# Designing an antibody against the UPF0102 protein CH330_03740

The target is CH330_03740, a UPF0102 protein from the bacterial division WOR-3. The sequence used here may be a single domain of it.

Target sequence: MNRKAVGQKGEQLACDFLKEKGYRILDRNHRSRLGEIDIVCNDSGAIVFVEVKTRTSNRFGLPAESVGPQKQKRLRRLAQEYLITHQLEQCDVRFDVLSIMLSSEPPAIEHIYGAF

The binder is an antibody Fv, made of a heavy-chain and a light-chain variable domain.

Starting design: VH: QVQLKESGPGLVAPSQSLSITCTVSGFSLTNSFVSWIRQPPGKGLEWLGVILNPRHKAYNSAFLSRLSISKDNSKSQVFLKMNSLQTDDTAIYYCVRSYIVFSDVWGAGTTVTVSS VL: DVLMTQTPLSLPVSLGDQASISCRSSQSLLYSDDIYLLEWYLQKPGQSPQLLIYKASDRFSGVPDRFSGSGSGTDFTLKINRVEAEDLGLYYCFQNLSDPETFGGGTKLEIK

The site centres on a helical stretch of the target running from Q70 to I84. Around it lie the strand residues V93 and F95 and loops that include R33, L34, E89 to D92, G114 and F116. Residues are numbered sequentially along each chain, without an antibody numbering scheme.

All structures and binding effects here are model predictions, so experiments might show something different.

## 1. Heavy-chain I100S

Problem: What happens when heavy-chain I100S puts a small polar residue in CDR-H3?

Solution: The variant is a poorer predicted binder than the starting design, which remains the best design so far. The isoleucine rests against the target's Q80, E81 and I84, while its backbone hydrogen-bonds to R77 and Q80. With serine, no reliable binding pose emerges. Serine has the same backbone groups, so the likely loss is the nonpolar bulk that seats the loop on the helix.

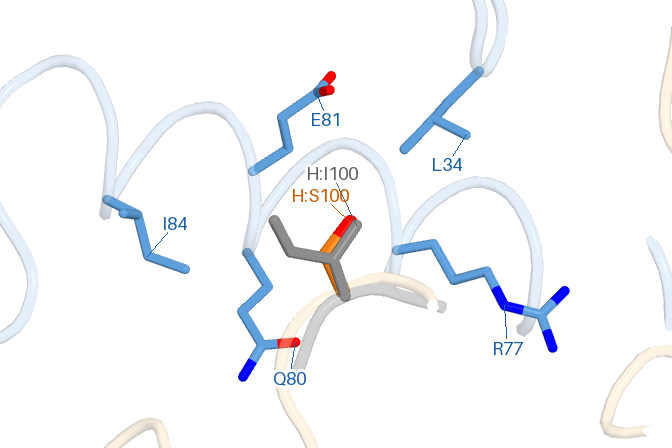
Heavy-chain I100S near target L34, R77, Q80, E81 and I84, with the old side chain in gray, the new one in orange and target residues in blue. The close-ups each come from a single predicted structure, whose polar contacts are dashed; only those that persist from model to model count as bonds in the text.

## 2. Heavy-chain H56N

Problem: How does the design respond to heavy-chain H56N, which trades a ring for an amide in CDR-H2?

Solution: This swap gives a better predicted binder and is carried forward. Histidine lies against the target's R76, F95 and F116 and hydrogen-bonds to the F116 backbone. Asparagine keeps all of this except the packing against F116. The contacts do not explain the gain, though a smaller side chain may make the same hydrogen bond with less crowding.

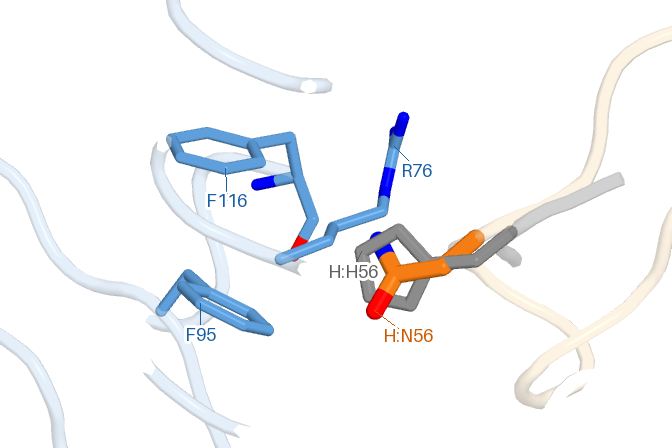
Heavy-chain H56N with target R76, F95 and F116.

## 3. Heavy-chain S98T

Problem: Does it matter if heavy-chain S98T adds a methyl group in CDR-H3?

Solution: It does: the variant is a better predicted binder and becomes the best design so far. Both the serine it replaces and the threonine only graze the target's Q80. The differences appear elsewhere, as the backbone of heavy-chain N31 gains a hydrogen bond to Q80 and heavy-chain L52 settles against target R76. The branched threonine may steady its loop and so help neighbouring loops meet the helix.

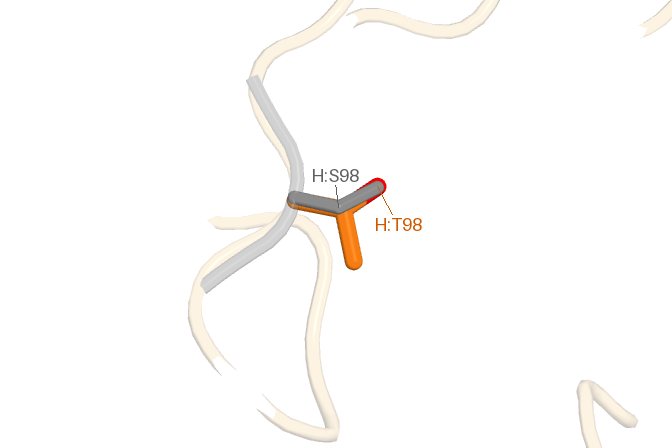
Heavy-chain S98T, with no target residue near enough to be drawn.

## 4. Light-chain S98L

Problem: What does a larger, nonpolar side chain do in CDR-L3, through light-chain S98L?

Solution: Predicted binding is about the same, and the swap is not kept. Serine just brushes the target's Q70 and K73, whereas leucine reaches far enough to lie against Q70. Covering a flexible polar side chain at the rim of the site probably offers little reward.

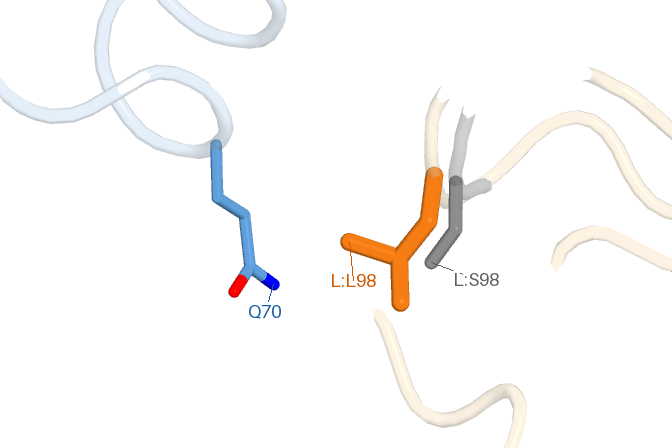
Light-chain S98L beside target Q70.

## 5. Light-chain S32K

Problem: How does light-chain S32K, a long positive side chain in CDR-L1, affect the design?

Solution: The result is a far poorer predicted binder, so serine stays. The serine hydrogen-bonds to the backbone of target R33, and the lysine variant has no dependable pose. Lysine is probably too long to reproduce this close contact, and it would bring positive charge near the target's R33 and R74.

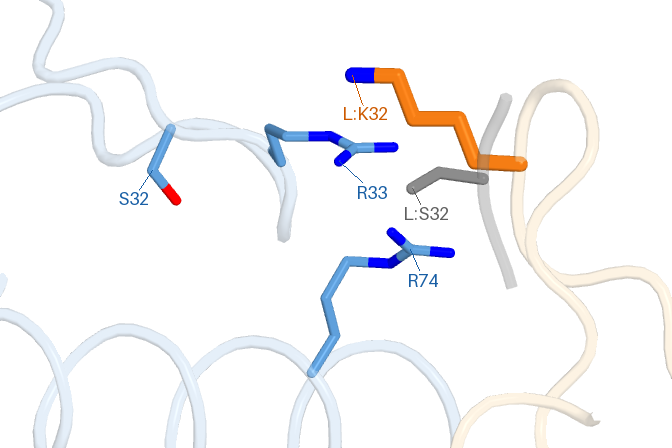
Light-chain S32K, with the variant overlaid on the earlier design's pose, near target S32, R33 and R74.

## 6. Light-chain E101Y

Problem: What follows when light-chain E101Y replaces an acid with an aromatic ring in CDR-L3?

Solution: A poorer predicted binder follows, and the swap is dropped. Glutamate forms a salt bridge with the target's K73. Tyrosine finds no lasting contact with the target, and the antibody adopts a different pose. This suggests that the charge pairing helps orient the antibody.

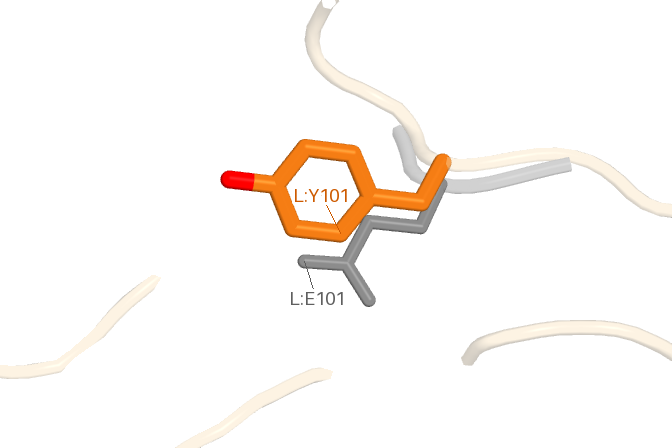
Light-chain E101Y, with the old binder overlaid on the new pose and no target residue near enough to be drawn.

## 7. Light-chain S98K

Problem: What is the effect of a positive charge in CDR-L3, introduced by light-chain S98K?

Solution: The variant is neither a clearly better nor a clearly poorer predicted binder, and it is set aside. Where serine skims the target's Q70 and K73, lysine lies along Q70, as leucine does. Its charge brings no evident penalty despite the nearby K73, perhaps because its tip can point into solvent.

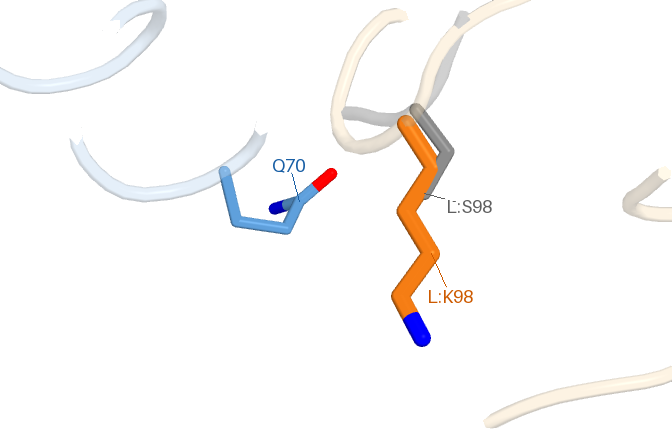
Light-chain S98K beside target Q70.

## 8. Light-chain Y31D

Problem: How does the design fare with light-chain Y31D, a short acid in place of a CDR-L1 tyrosine?

Solution: It becomes a far poorer predicted binder, and tyrosine is retained. The tyrosine nestles against the target's L34 and R74, hydrogen-bonding to the L34 backbone through its side chain and to R74 through its own backbone. With aspartate, no trustworthy pose is found. An acid might seem a natural partner for arginine, but it apparently cannot replace the ring's reach and broad surface.

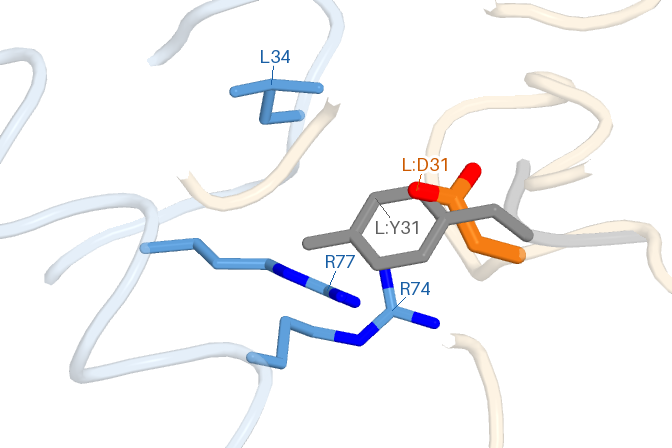
Light-chain Y31D, with the variant overlaid on the earlier design's pose, near target L34, R74 and R77.

## 9. Light-chain S98Q

Problem: What changes when light-chain S98Q places a long amide in CDR-L3?

Solution: Predicted binding hardly moves, and the best design so far stands. Unlike serine, glutamine both hydrogen-bonds to the target's Q70 and rests against it. Heavy-chain R55 also gains contact with target G114. An exposed hydrogen bond largely replaces bonds to water, which may be why the added contacts bring no clear benefit.

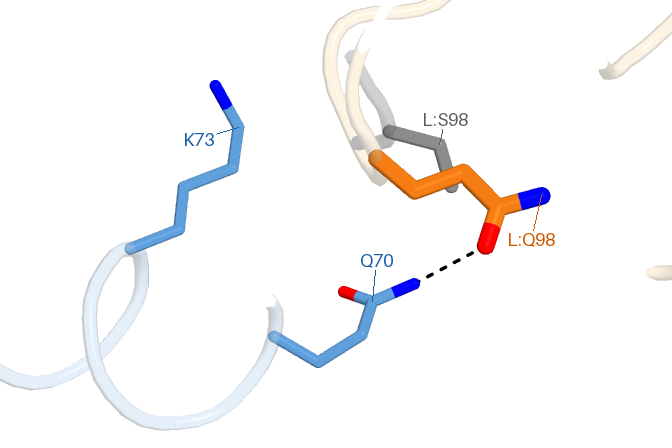
Light-chain S98Q with target Q70 and K73.

## 10. Heavy-chain I100L with light-chain Y31D

Problem: What comes of the paired swaps I100L/Y31D, the first in the heavy chain and the second in the light chain?

Solution: Together they make a far poorer predicted binder, and neither is kept. The variant has no reliable pose, leaving no clear counterpart to the isoleucine's hold on target Q80, E81 and I84 or the tyrosine's on L34 and R74. Light-chain Y31D alone has the same effect, so this variant cannot tell us whether leucine suits heavy-chain position 100.

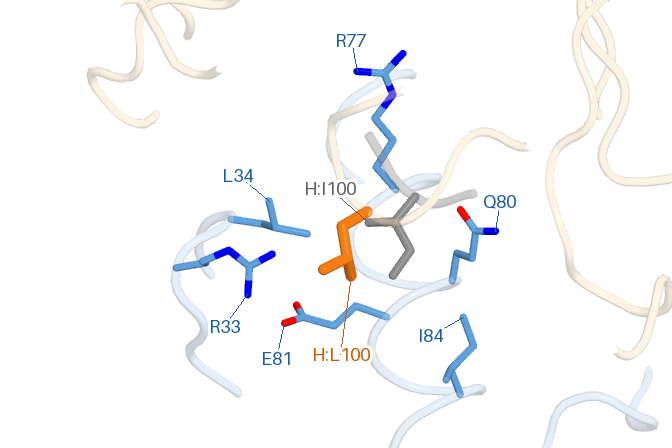
Heavy-chain I100L near target R33, L34, R77, Q80, E81 and I84.

## 11. Light-chain S98N

Problem: Does a short amide in CDR-L3, from light-chain S98N, make a difference?

Solution: The variant is about level with the best design so far as a predicted binder, so serine remains. Asparagine turns serine's faint contact with target Q70 into a hydrogen bond. Leucine, lysine, glutamine and asparagine all engage Q70 without a clear gain, which points to a tolerant position at the edge of the interface.

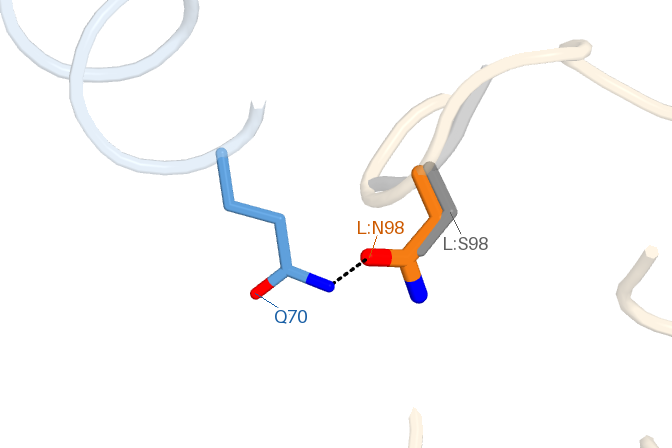
Light-chain S98N beside target Q70.

## 12. Light-chain L37I

Problem: What happens when light-chain L37I moves a side-chain branch closer to the backbone in CDR-L1?

Solution: This swap yields a far poorer predicted binder and is discarded. Leucine only grazes the target's R77, and isoleucine instead grazes I84 as the pose shifts. Heavy-chain S28 loses its hydrogen bond to target Q90, and heavy-chain N31 loses its contacts with Q80 and L83.

New contacts form: heavy-chain N31 and F33 meet target V93, and heavy-chain S32 hydrogen-bonds to target D92. They evidently do not compensate. The leucine's own contact is too slight to explain the loss, so its role may be to support the shape of the binding loops.

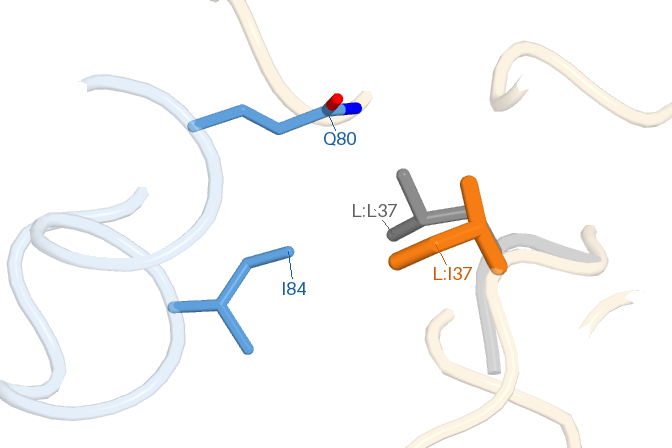
Light-chain L37I, with the old binder overlaid on the new pose, near target Q80 and I84.

## 13. Heavy-chain V101D with light-chain Y31M

Problem: How do the swaps V101D/Y31M, in heavy-chain CDR-H3 and light-chain CDR-L1 respectively, act together?

Solution: The pair is a far poorer predicted binder, and the best design so far is unchanged. Both original residues press on the target's L34. Aspartate makes only glancing contact with L34 and R77. Methionine still covers L34 but lacks the tyrosine's hydrogen bonds and its contact with R74. Elsewhere, heavy-chain L52 leaves target R76, while light-chain S98 gains a hydrogen bond to Q70.

A looser hold around L34 is a plausible cause, although the blame cannot be divided between the swaps.

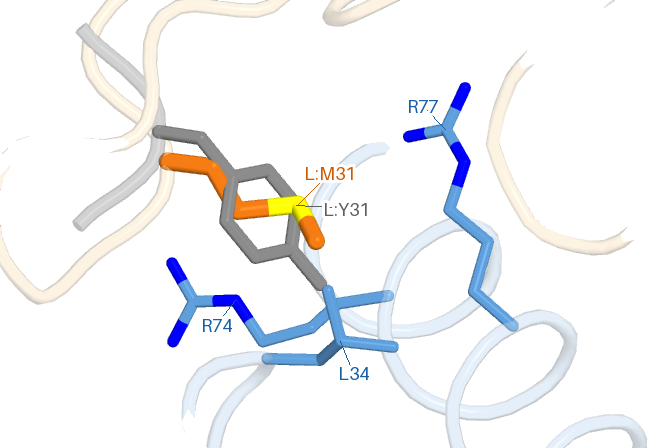
Light-chain Y31M near target L34, R74 and R77.

## 14. Heavy-chain N31S/F33I

Problem: What results from heavy-chain N31S/F33I, which shrinks two side chains in CDR-H1?

Solution: A better predicted binder results, and both swaps are kept. Asparagine touches the target's L83 and hydrogen-bonds to Q80 and to the backbones of E89 and C91. Serine retains the bond to the E89 backbone and lies against that residue. At position 33, isoleucine covers target R76 and Q80, as phenylalanine does.

Nearby, heavy-chain T30 now meets target D92, heavy-chain N53 hydrogen-bonds to the V93 backbone, and heavy-chain L52 takes up contact with F95 as heavy-chain N56 loses it. Smaller side chains may let these loops approach the target's strand more closely, but neither swap can be credited alone.

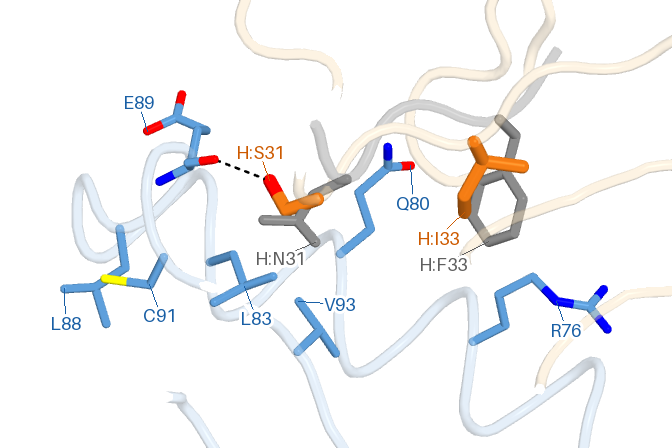
Heavy-chain N31S/F33I with target R76, Q80, L83, L88, E89, C91 and V93.

## What this target wants from a binder

The best design overall carries heavy-chain N31S/F33I/H56N/S98T and the original light chain. It is a far better predicted binder than the starting design, and its interface is modelled with confidence.

Final design: VH: QVQLKESGPGLVAPSQSLSITCTVSGFSLTSSIVSWIRQPPGKGLEWLGVILNPRNKAYNSAFLSRLSISKDNSKSQVFLKMNSLQTDDTAIYYCVRTYIVFSDVWGAGTTVTVSS VL: DVLMTQTPLSLPVSLGDQASISCRSSQSLLYSDDIYLLEWYLQKPGQSPQLLIYKASDRFSGVPDRFSGSGSGTDFTLKINRVEAEDLGLYYCFQNLSDPETFGGGTKLEIK

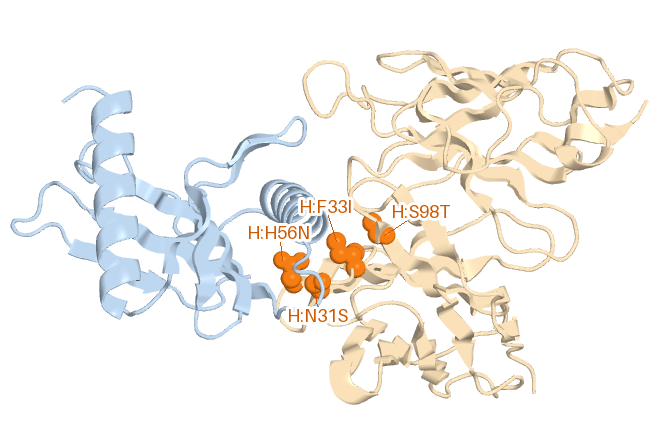
The whole final complex, with the target in pale blue, the binder in pale orange and the side chains that differ from the start as orange spheres.

Along the target's helix, the predictions favor nonpolar bulk at heavy-chain I100, against E81 and I84, with threonine at heavy-chain 98 and backbone hydrogen bonds from both to Q80. Toward the strand and adjoining loops they favor compact side chains: asparagine at heavy-chain 56, which ends up hydrogen-bonding to R76 and touching F116, and the heavy-chain pair S31 and I33.

Around target L34, they favor the ring and hydroxyl of light-chain Y31, with the nonpolar heavy-chain V101 alongside and a small hydrogen-bonding residue at light-chain 32. Acids complement the target's positive charges, with light-chain D34 at R33 and light-chain D99 and E101 at K73, though only E101 is tested by a swap.

The predictions argue against serine at heavy-chain 100, aspartate at light-chain 31, lysine at light-chain 32, tyrosine at light-chain 101 and even the modest change to isoleucine at light-chain 37. Light-chain 98 accepts varied side chains, but extra contact with target Q70 brings no clear predicted gain.